A helical protein surface that mixes greasy side chains with charged ones poses a double problem: a binder has to shield the hydrocarbon from water while leaving each charge either solvated or paired. The target here, an HTH arsR-type domain-containing protein from Bacillota, presented such a surface to a 69-residue minibinder. All the structures and binding effects described here were computed, and none was measured.

The target sequence was: MEQWAEIYKALADKTRLHILALLKHDEMCVCELVDVLAMTQPAISQHLRKLKQAGLVRERKTAQWVYYGLDGSSVPFFDECISLLPDVSSEIEQLQAKGLRVSCENSPRRGVKK

The starting binder sequence was: SELESEFLAFIFPVLADILEKGKSIDEVIEEFMRNDPDFREVMRRVDREYGNPKERMRRVLRRLLRALQ

The two are predicted to dock like this:
């Protein structure tokens, strides 16, 4: 199995590293990542798929929404990699200050029926 | 910062070449310097902001290589 090839390919992208840095603080859904990274939802979803396939993130499903969090239990250098990520706590705080850090379940568009 | 993320994103292709091709850290760094304009720009910006971009990259690569062993 070529686990290492998939892992380093997933990590060789500044956007995916940025996503991992954001997830260091808390689980996030695609809508929050769209807001922070100013990218399209399909592009963010594709990055998340690559991170999941490499074993770097985990999905947590609710009835309506999917959240992503760090999960490196199968990655031998995971702790070292995570320790190298830049500090993005100010971006998380800015999202909260704008009221966009509300869970996707509570978003008017995505949490109306939940 | 964005520059730190860009620098770190190049760490992994460099690491891959070291592991897959059996080349030294410096051989691969010099190959990227010759062949990749985006790498050169990131290294130039790191030099301006922080200094010693090749030594910084060596330090990170050594840490990751140790963690893989």
């Amino acid at each position: 199995m070529e686990q290492w090839a998939e892992i380093y390919k997933a990590l060789a992208d500044k956007t995916r590293l940025h996503i991992l840095a954001l997830l260091k603080h808390d689980e996030m859904c695609v809508c929050e990542l769209v807001d922070v990274l100013a990218m399209t939802q399909p592009a963010i979803s594709q990055h998340l798929r690559k991170l999941k396939q490499a074993g770097l993130v985990r999905e947590r499903k609710t009835a309506q929404w999917v959240y992503y969090g760090l999960d490196g239990s199968s990655v031998p250098f995971f702790d070292e990699c995570i320790s190298l990520l830049p500090d993005v706590s100010s971006e998380i705080e800015q999202l909260q200050a704008k009221g966009l850090r509300v869970s996707c379940e509570n978003s008017p568009r995505r949490g109306v029926k939940k | 910062s964005e520059l730190e993320s860009e620098f770190l994103a190049f760490i992994f292709p460099v690491l891959a070449d070291i592991l897959e091709k059996g080349k030294s850290i410096d051989e691969v760094i010099e190959e990227f310097m010759r062949n990749d304009p985006d790498f050169r720009e990131v290294m130039r910006r790191v030099d301006r902001e922080y200094g010693n971009p090749k030594e910084r990259m060596r330090r990170v690569l050594r840490r990751l290589l140790r963690a893989l062993q």

In the starting model, the binder's first helix lay along the target from Y8 to L17, and its fourth helix met target W4, F77, E80 and L84. Each design made one swap in the reference, meaning the best binder so far, which at first was the starting sequence.

The first design swapped F to L at position 12, and its predicted affinity was far lower. The phenylalanine, in the first helix, had rested against target L11, A12 and L17, whereas the leucine variant could not be placed reliably. Leucine is also hydrophobic, so the ring's size or flat shape probably mattered.

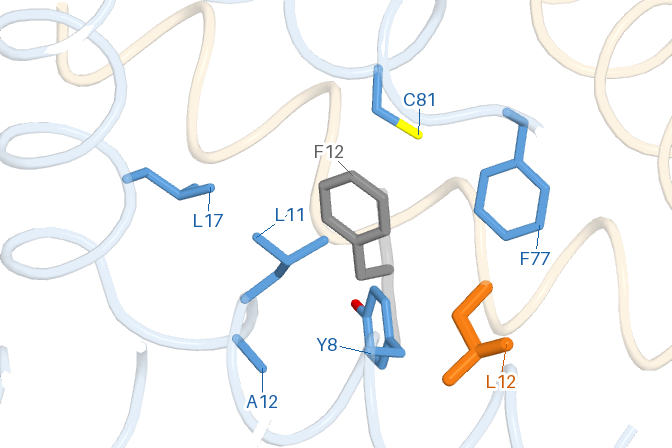
F to L at position 12, with the old side chain in gray, the new one in orange, and target residues, including L11, A12 and L17, in blue. These views use one predicted model apiece and draw its polar contacts as dashes; some don't hold up in repeat predictions, and the text doesn't count them.

With L to W at position 68, the design scored level with the reference. Both side chains touched target W4 and F77 from the end of the fourth helix. New contacts elsewhere, including a salt bridge from binder E6 to target K14, brought no net benefit, and leucine stayed.

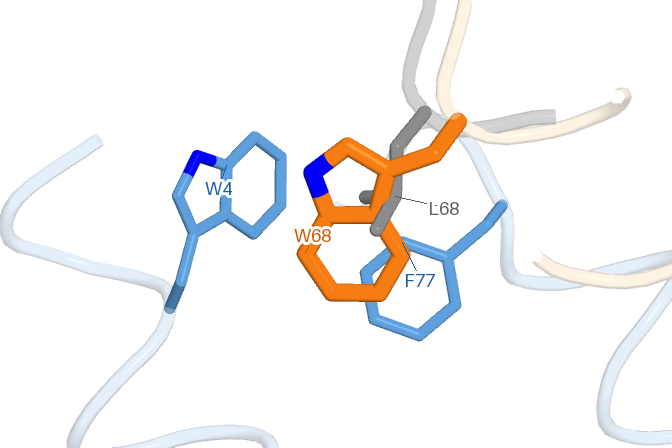
L to W at position 68, beside target W4 and F77.

Swapping A to G at position 67 lowered predicted affinity. Alanine had leaned on target E80, and without it the binding geometry became uncertain. Glycine removes the methyl group and makes the backbone more flexible, which may have loosened the end of the helix.

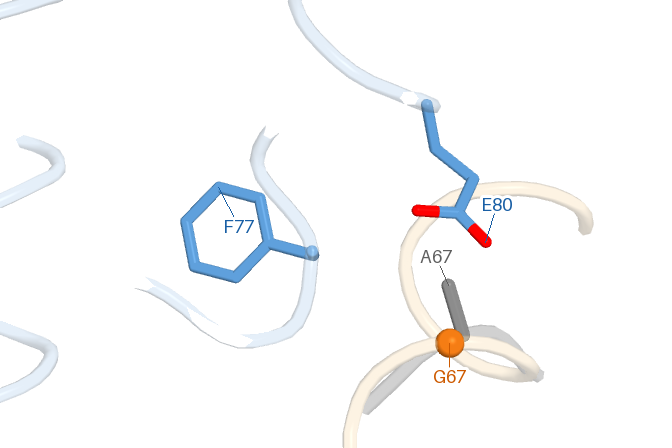
A to G at position 67, near target F77 and E80.

The design with L to M at position 15 scored above the reference. Leucine had made no lasting target contact from this first-helix position, but methionine reached target Y8, plausibly because its longer, unbranched chain could settle against the ring. Binder L19 also gained target A5 and Y8, and binder E20 paired with target K9, although the salt bridge from binder E2 to target K14 was lost. This design became the reference.

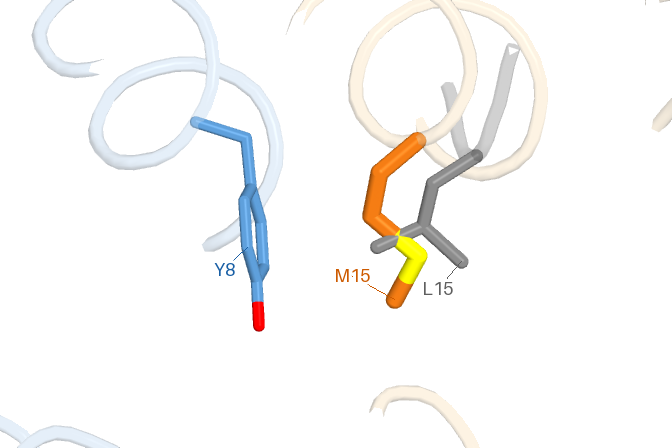
L to M at position 15, next to target Y8.

Predicted affinity was far lower after L to P at position 64. In the starting model this leucine had covered target E80 and L84; with proline, no dependable complex emerged. Proline lacks the backbone hydrogen bond donor that a helix relies on, so it probably distorted the fourth helix as well as removing a hydrophobic contact.

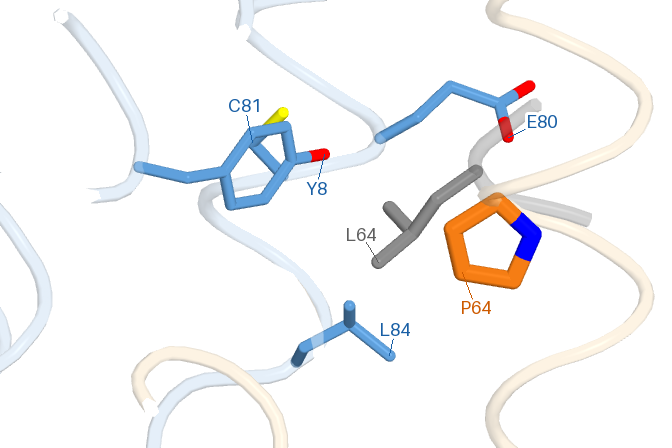
L to P at position 64, with target Y8, E80, C81 and L84.

Changing N to D at position 35 left predicted affinity about the same. Neither residue engaged the target steadily from the second helix, so the added charge had no evident partner there. The swap was not kept.

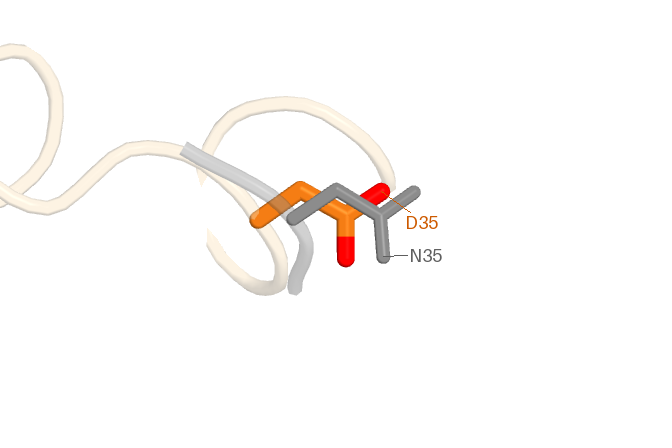
N to D at position 35, with no target residue close enough to be drawn.

The next design, F to V at position 12, scored far below the reference. By now the ring sat among target Y8, L11, A12, L17 and C81, and valine gave no trustworthy bound arrangement. Its short, branched side chain probably could not fill that hydrophobic hollow.

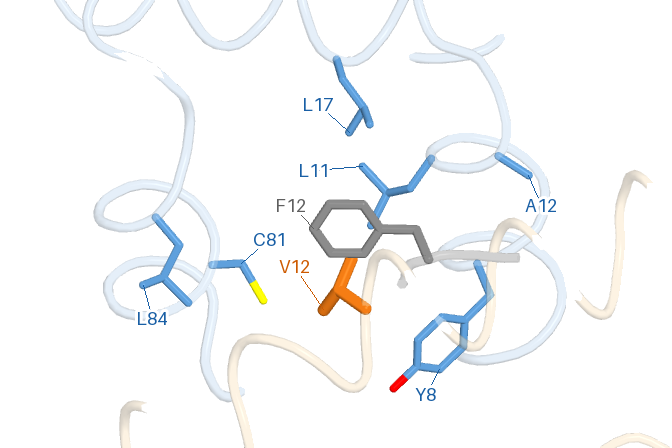
F to V at position 12, among target Y8, L11, A12, L17 and C81.

A swap of A to Y at position 16 gave lower predicted affinity. Alanine had touched target Y8, and tyrosine reached target A5 as well. However, binder L19 lost its own contact with A5, and binder E20 lost its salt bridge to target K9. The bulky ring seemed to take up space at its neighbours' expense.

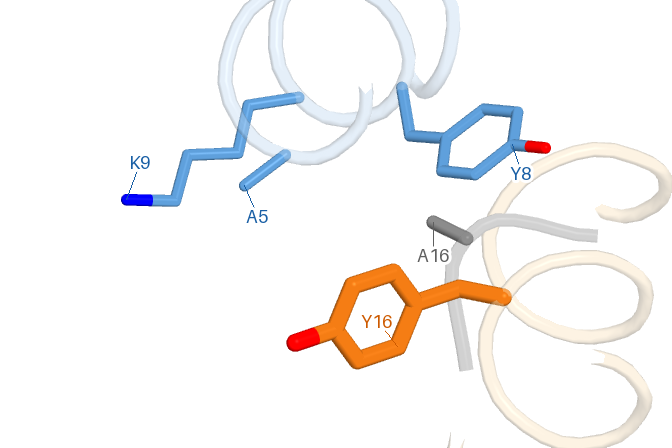
A to Y at position 16, near target A5, Y8 and K9.

With R to Y at position 63, the design scored far below the reference. This fourth-helix arginine had formed a hydrogen bond to target S83, while the tyrosine variant had no convincing placement. A rigid, neutral ring was probably a poor substitute for a flexible cation near target E80, the arginine's salt-bridge partner in the starting model.

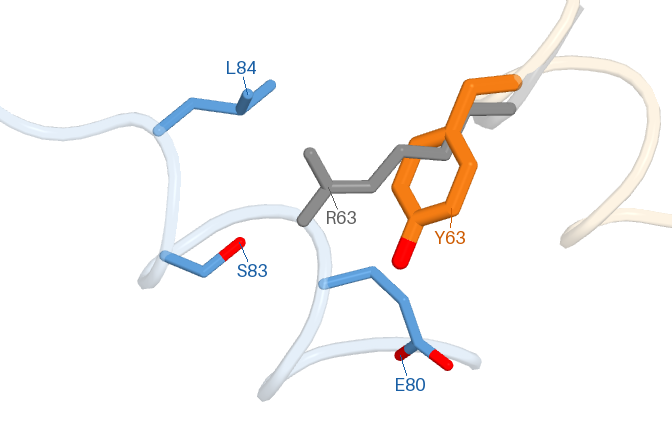
R to Y at position 63, with target E80, S83 and L84.

Predicted affinity barely moved with M to H at position 15. Histidine kept the contact with target Y8, added a hydrogen bond to it and reached target F77. Other contacts shifted both ways, with binder F12 losing target A12, for example, so gains and losses may have cancelled. Methionine was retained.

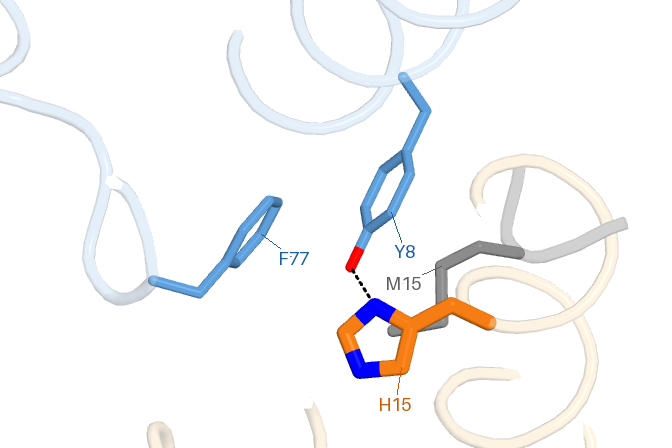
M to H at position 15, beside target Y8 and F77.

Swapping R to E at position 63 made predicted affinity far lower. Where arginine had bonded to target S83, glutamate left the complex poorly defined. The reversal would put a negative charge near target E80, making repulsion plausible, though the tyrosine result suggested that losing arginine was costly in itself.

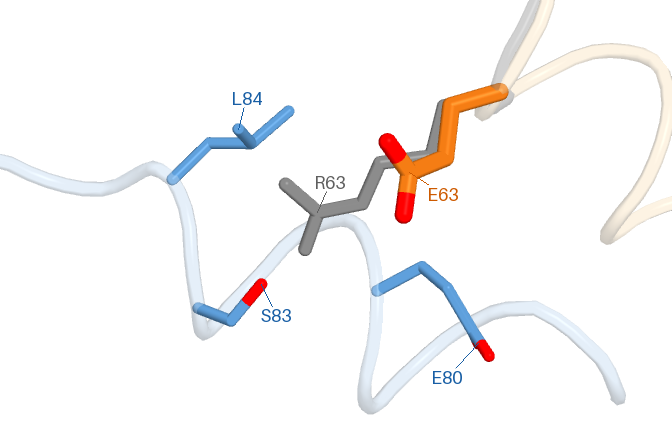
R to E at position 63, laid onto the earlier design's pose, with target E80, S83 and L84.

The design carrying F to M at position 12 scored far below the reference. No reliable binding mode replaced the ring's contacts around target L11, A12 and L17. Like leucine and valine, methionine is hydrophobic but not aromatic, which strengthened the inference that this hollow called for a broad, flat side chain.

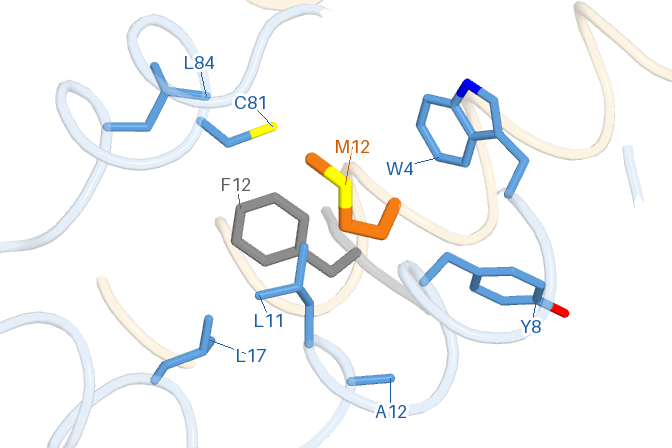
F to M at position 12, with target residues including Y8, L11, A12 and L17.

After S to F at position 5, predicted affinity was far higher. Serine, early in the first helix, had only grazed target P86. Phenylalanine nestled among target K14, L17, H18, A21, P86 and V88, probably burying a largely nonpolar patch that the small polar residue had left open. Binder E2 regained its salt bridge to target K14, and binder E4 and L8 met target P86, while a few contacts lapsed, including binder L8 with target L84. This design became the reference, carrying F5 and M15.

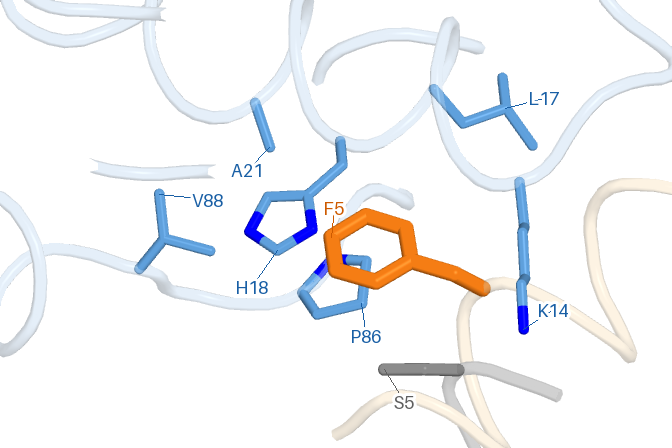
S to F at position 5, among target K14, L17, H18, A21, P86 and V88.

A design with P to A at position 53 scored on a par with the reference. Although this position belonged to the fourth helix, neither residue had a persistent target contact, and proline remained.

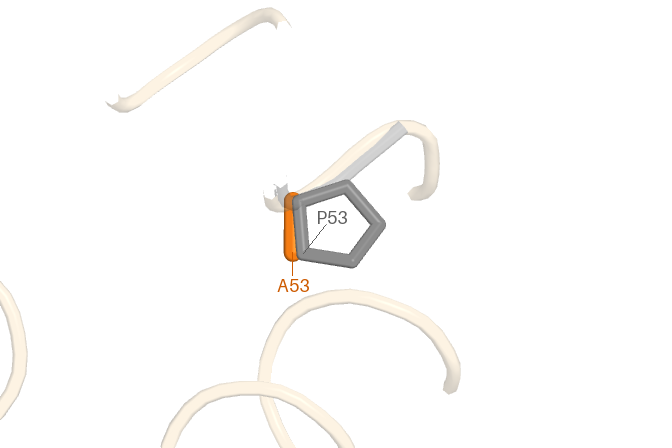
P to A at position 53, with no target residue near enough to show.

The swap of P to A at position 13 gave higher predicted affinity. Proline had pressed against target A12, which alanine only brushed, so direct contact did not explain the gain. Nearby, binder L8 picked up target L17 and L84 and binder F12 recovered target A12, while some contacts with target P86 and F77 were lost. Removing a proline from within the first helix may have let it adopt a more regular shape and seat those neighbours better. The swap was carried into the reference.

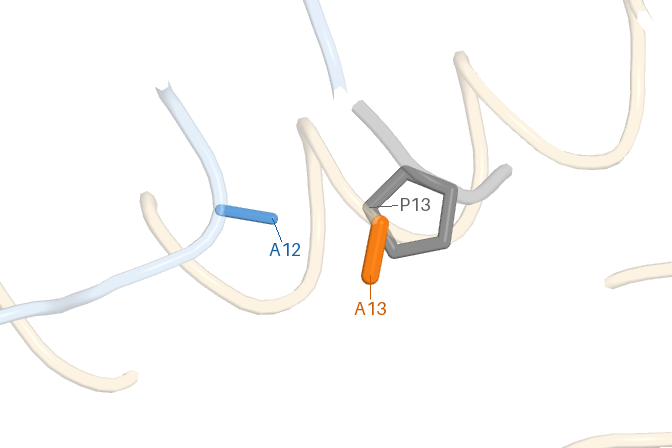
P to A at position 13, next to target A12.

With A to K at position 67, predicted affinity was essentially unchanged. Lysine lay against target E80 as alanine had, with no salt bridge despite the opposite charges. Both residues suit a helix better than glycine does, which may explain the pattern at this position. Alanine stayed.

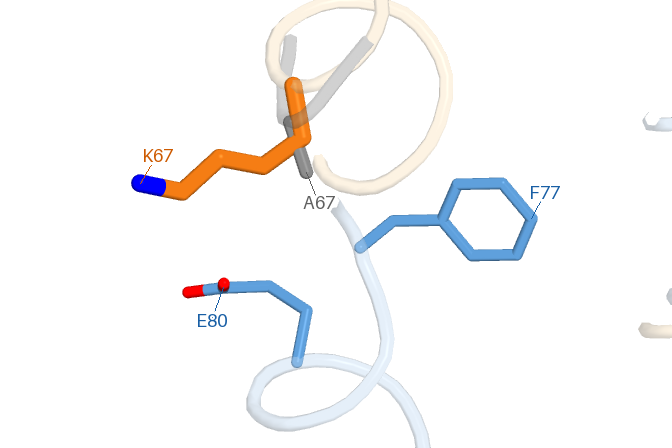
A to K at position 67, near target F77 and E80.

The design with E to D at position 2 scored about the same as the reference. The shorter acid still formed the salt bridge to target K14, suggesting that this pairing tolerated a change in reach. Glutamate was kept.

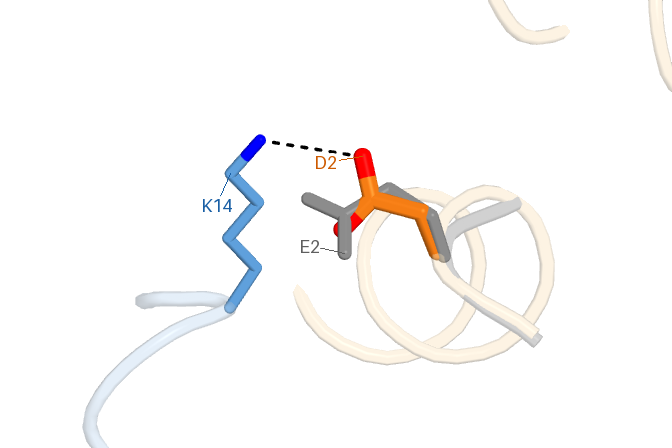
E to D at position 2, beside target K14.

The best design overall combined L to M at position 15, S to F at position 5 and P to A at position 13. Its predicted affinity was far higher than that of the start, and its interface was modelled with confidence.

Its sequence was: SELEFEFLAFIFAVMADILEKGKSIDEVIEEFMRNDPDFREVMRRVDREYGNPKERMRRVLRRLLRALQ

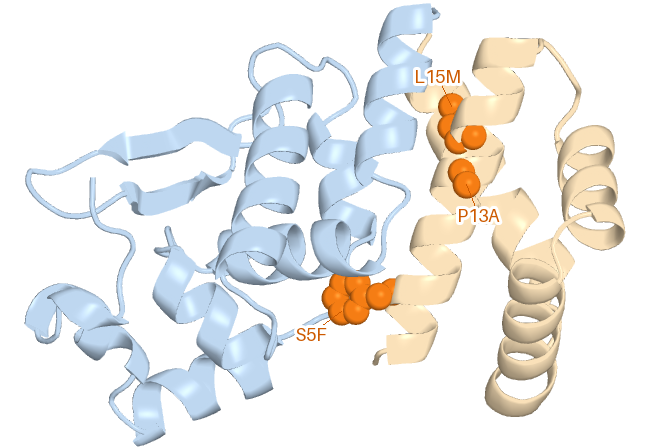
The whole final complex, with the target in pale blue, the binder in pale orange and the side chains that differ from the start as orange spheres.

For this target, the predictions favored a proline-free first helix bearing two aromatic anchors: binder F5 in the patch around target L17, H18, A21 and P86, and binder F12 among target Y8, L11, A12, L17 and C81. Beside target Y8, they preferred a side chain able to reach the ring from position 15, either methionine or histidine, and a small alanine at position 16. On the fourth helix, they favored arginine at position 63 facing target E80 and S83, and leucine at position 64 against target L84. Alanine or lysine served at position 67, as did leucine or tryptophan at position 68 over target W4 and F77. The changes to avoid, by these predictions, were aliphatic replacements at position 12, a bulky ring at position 16, loss of the arginine at position 63, and proline or glycine where the helices met the target.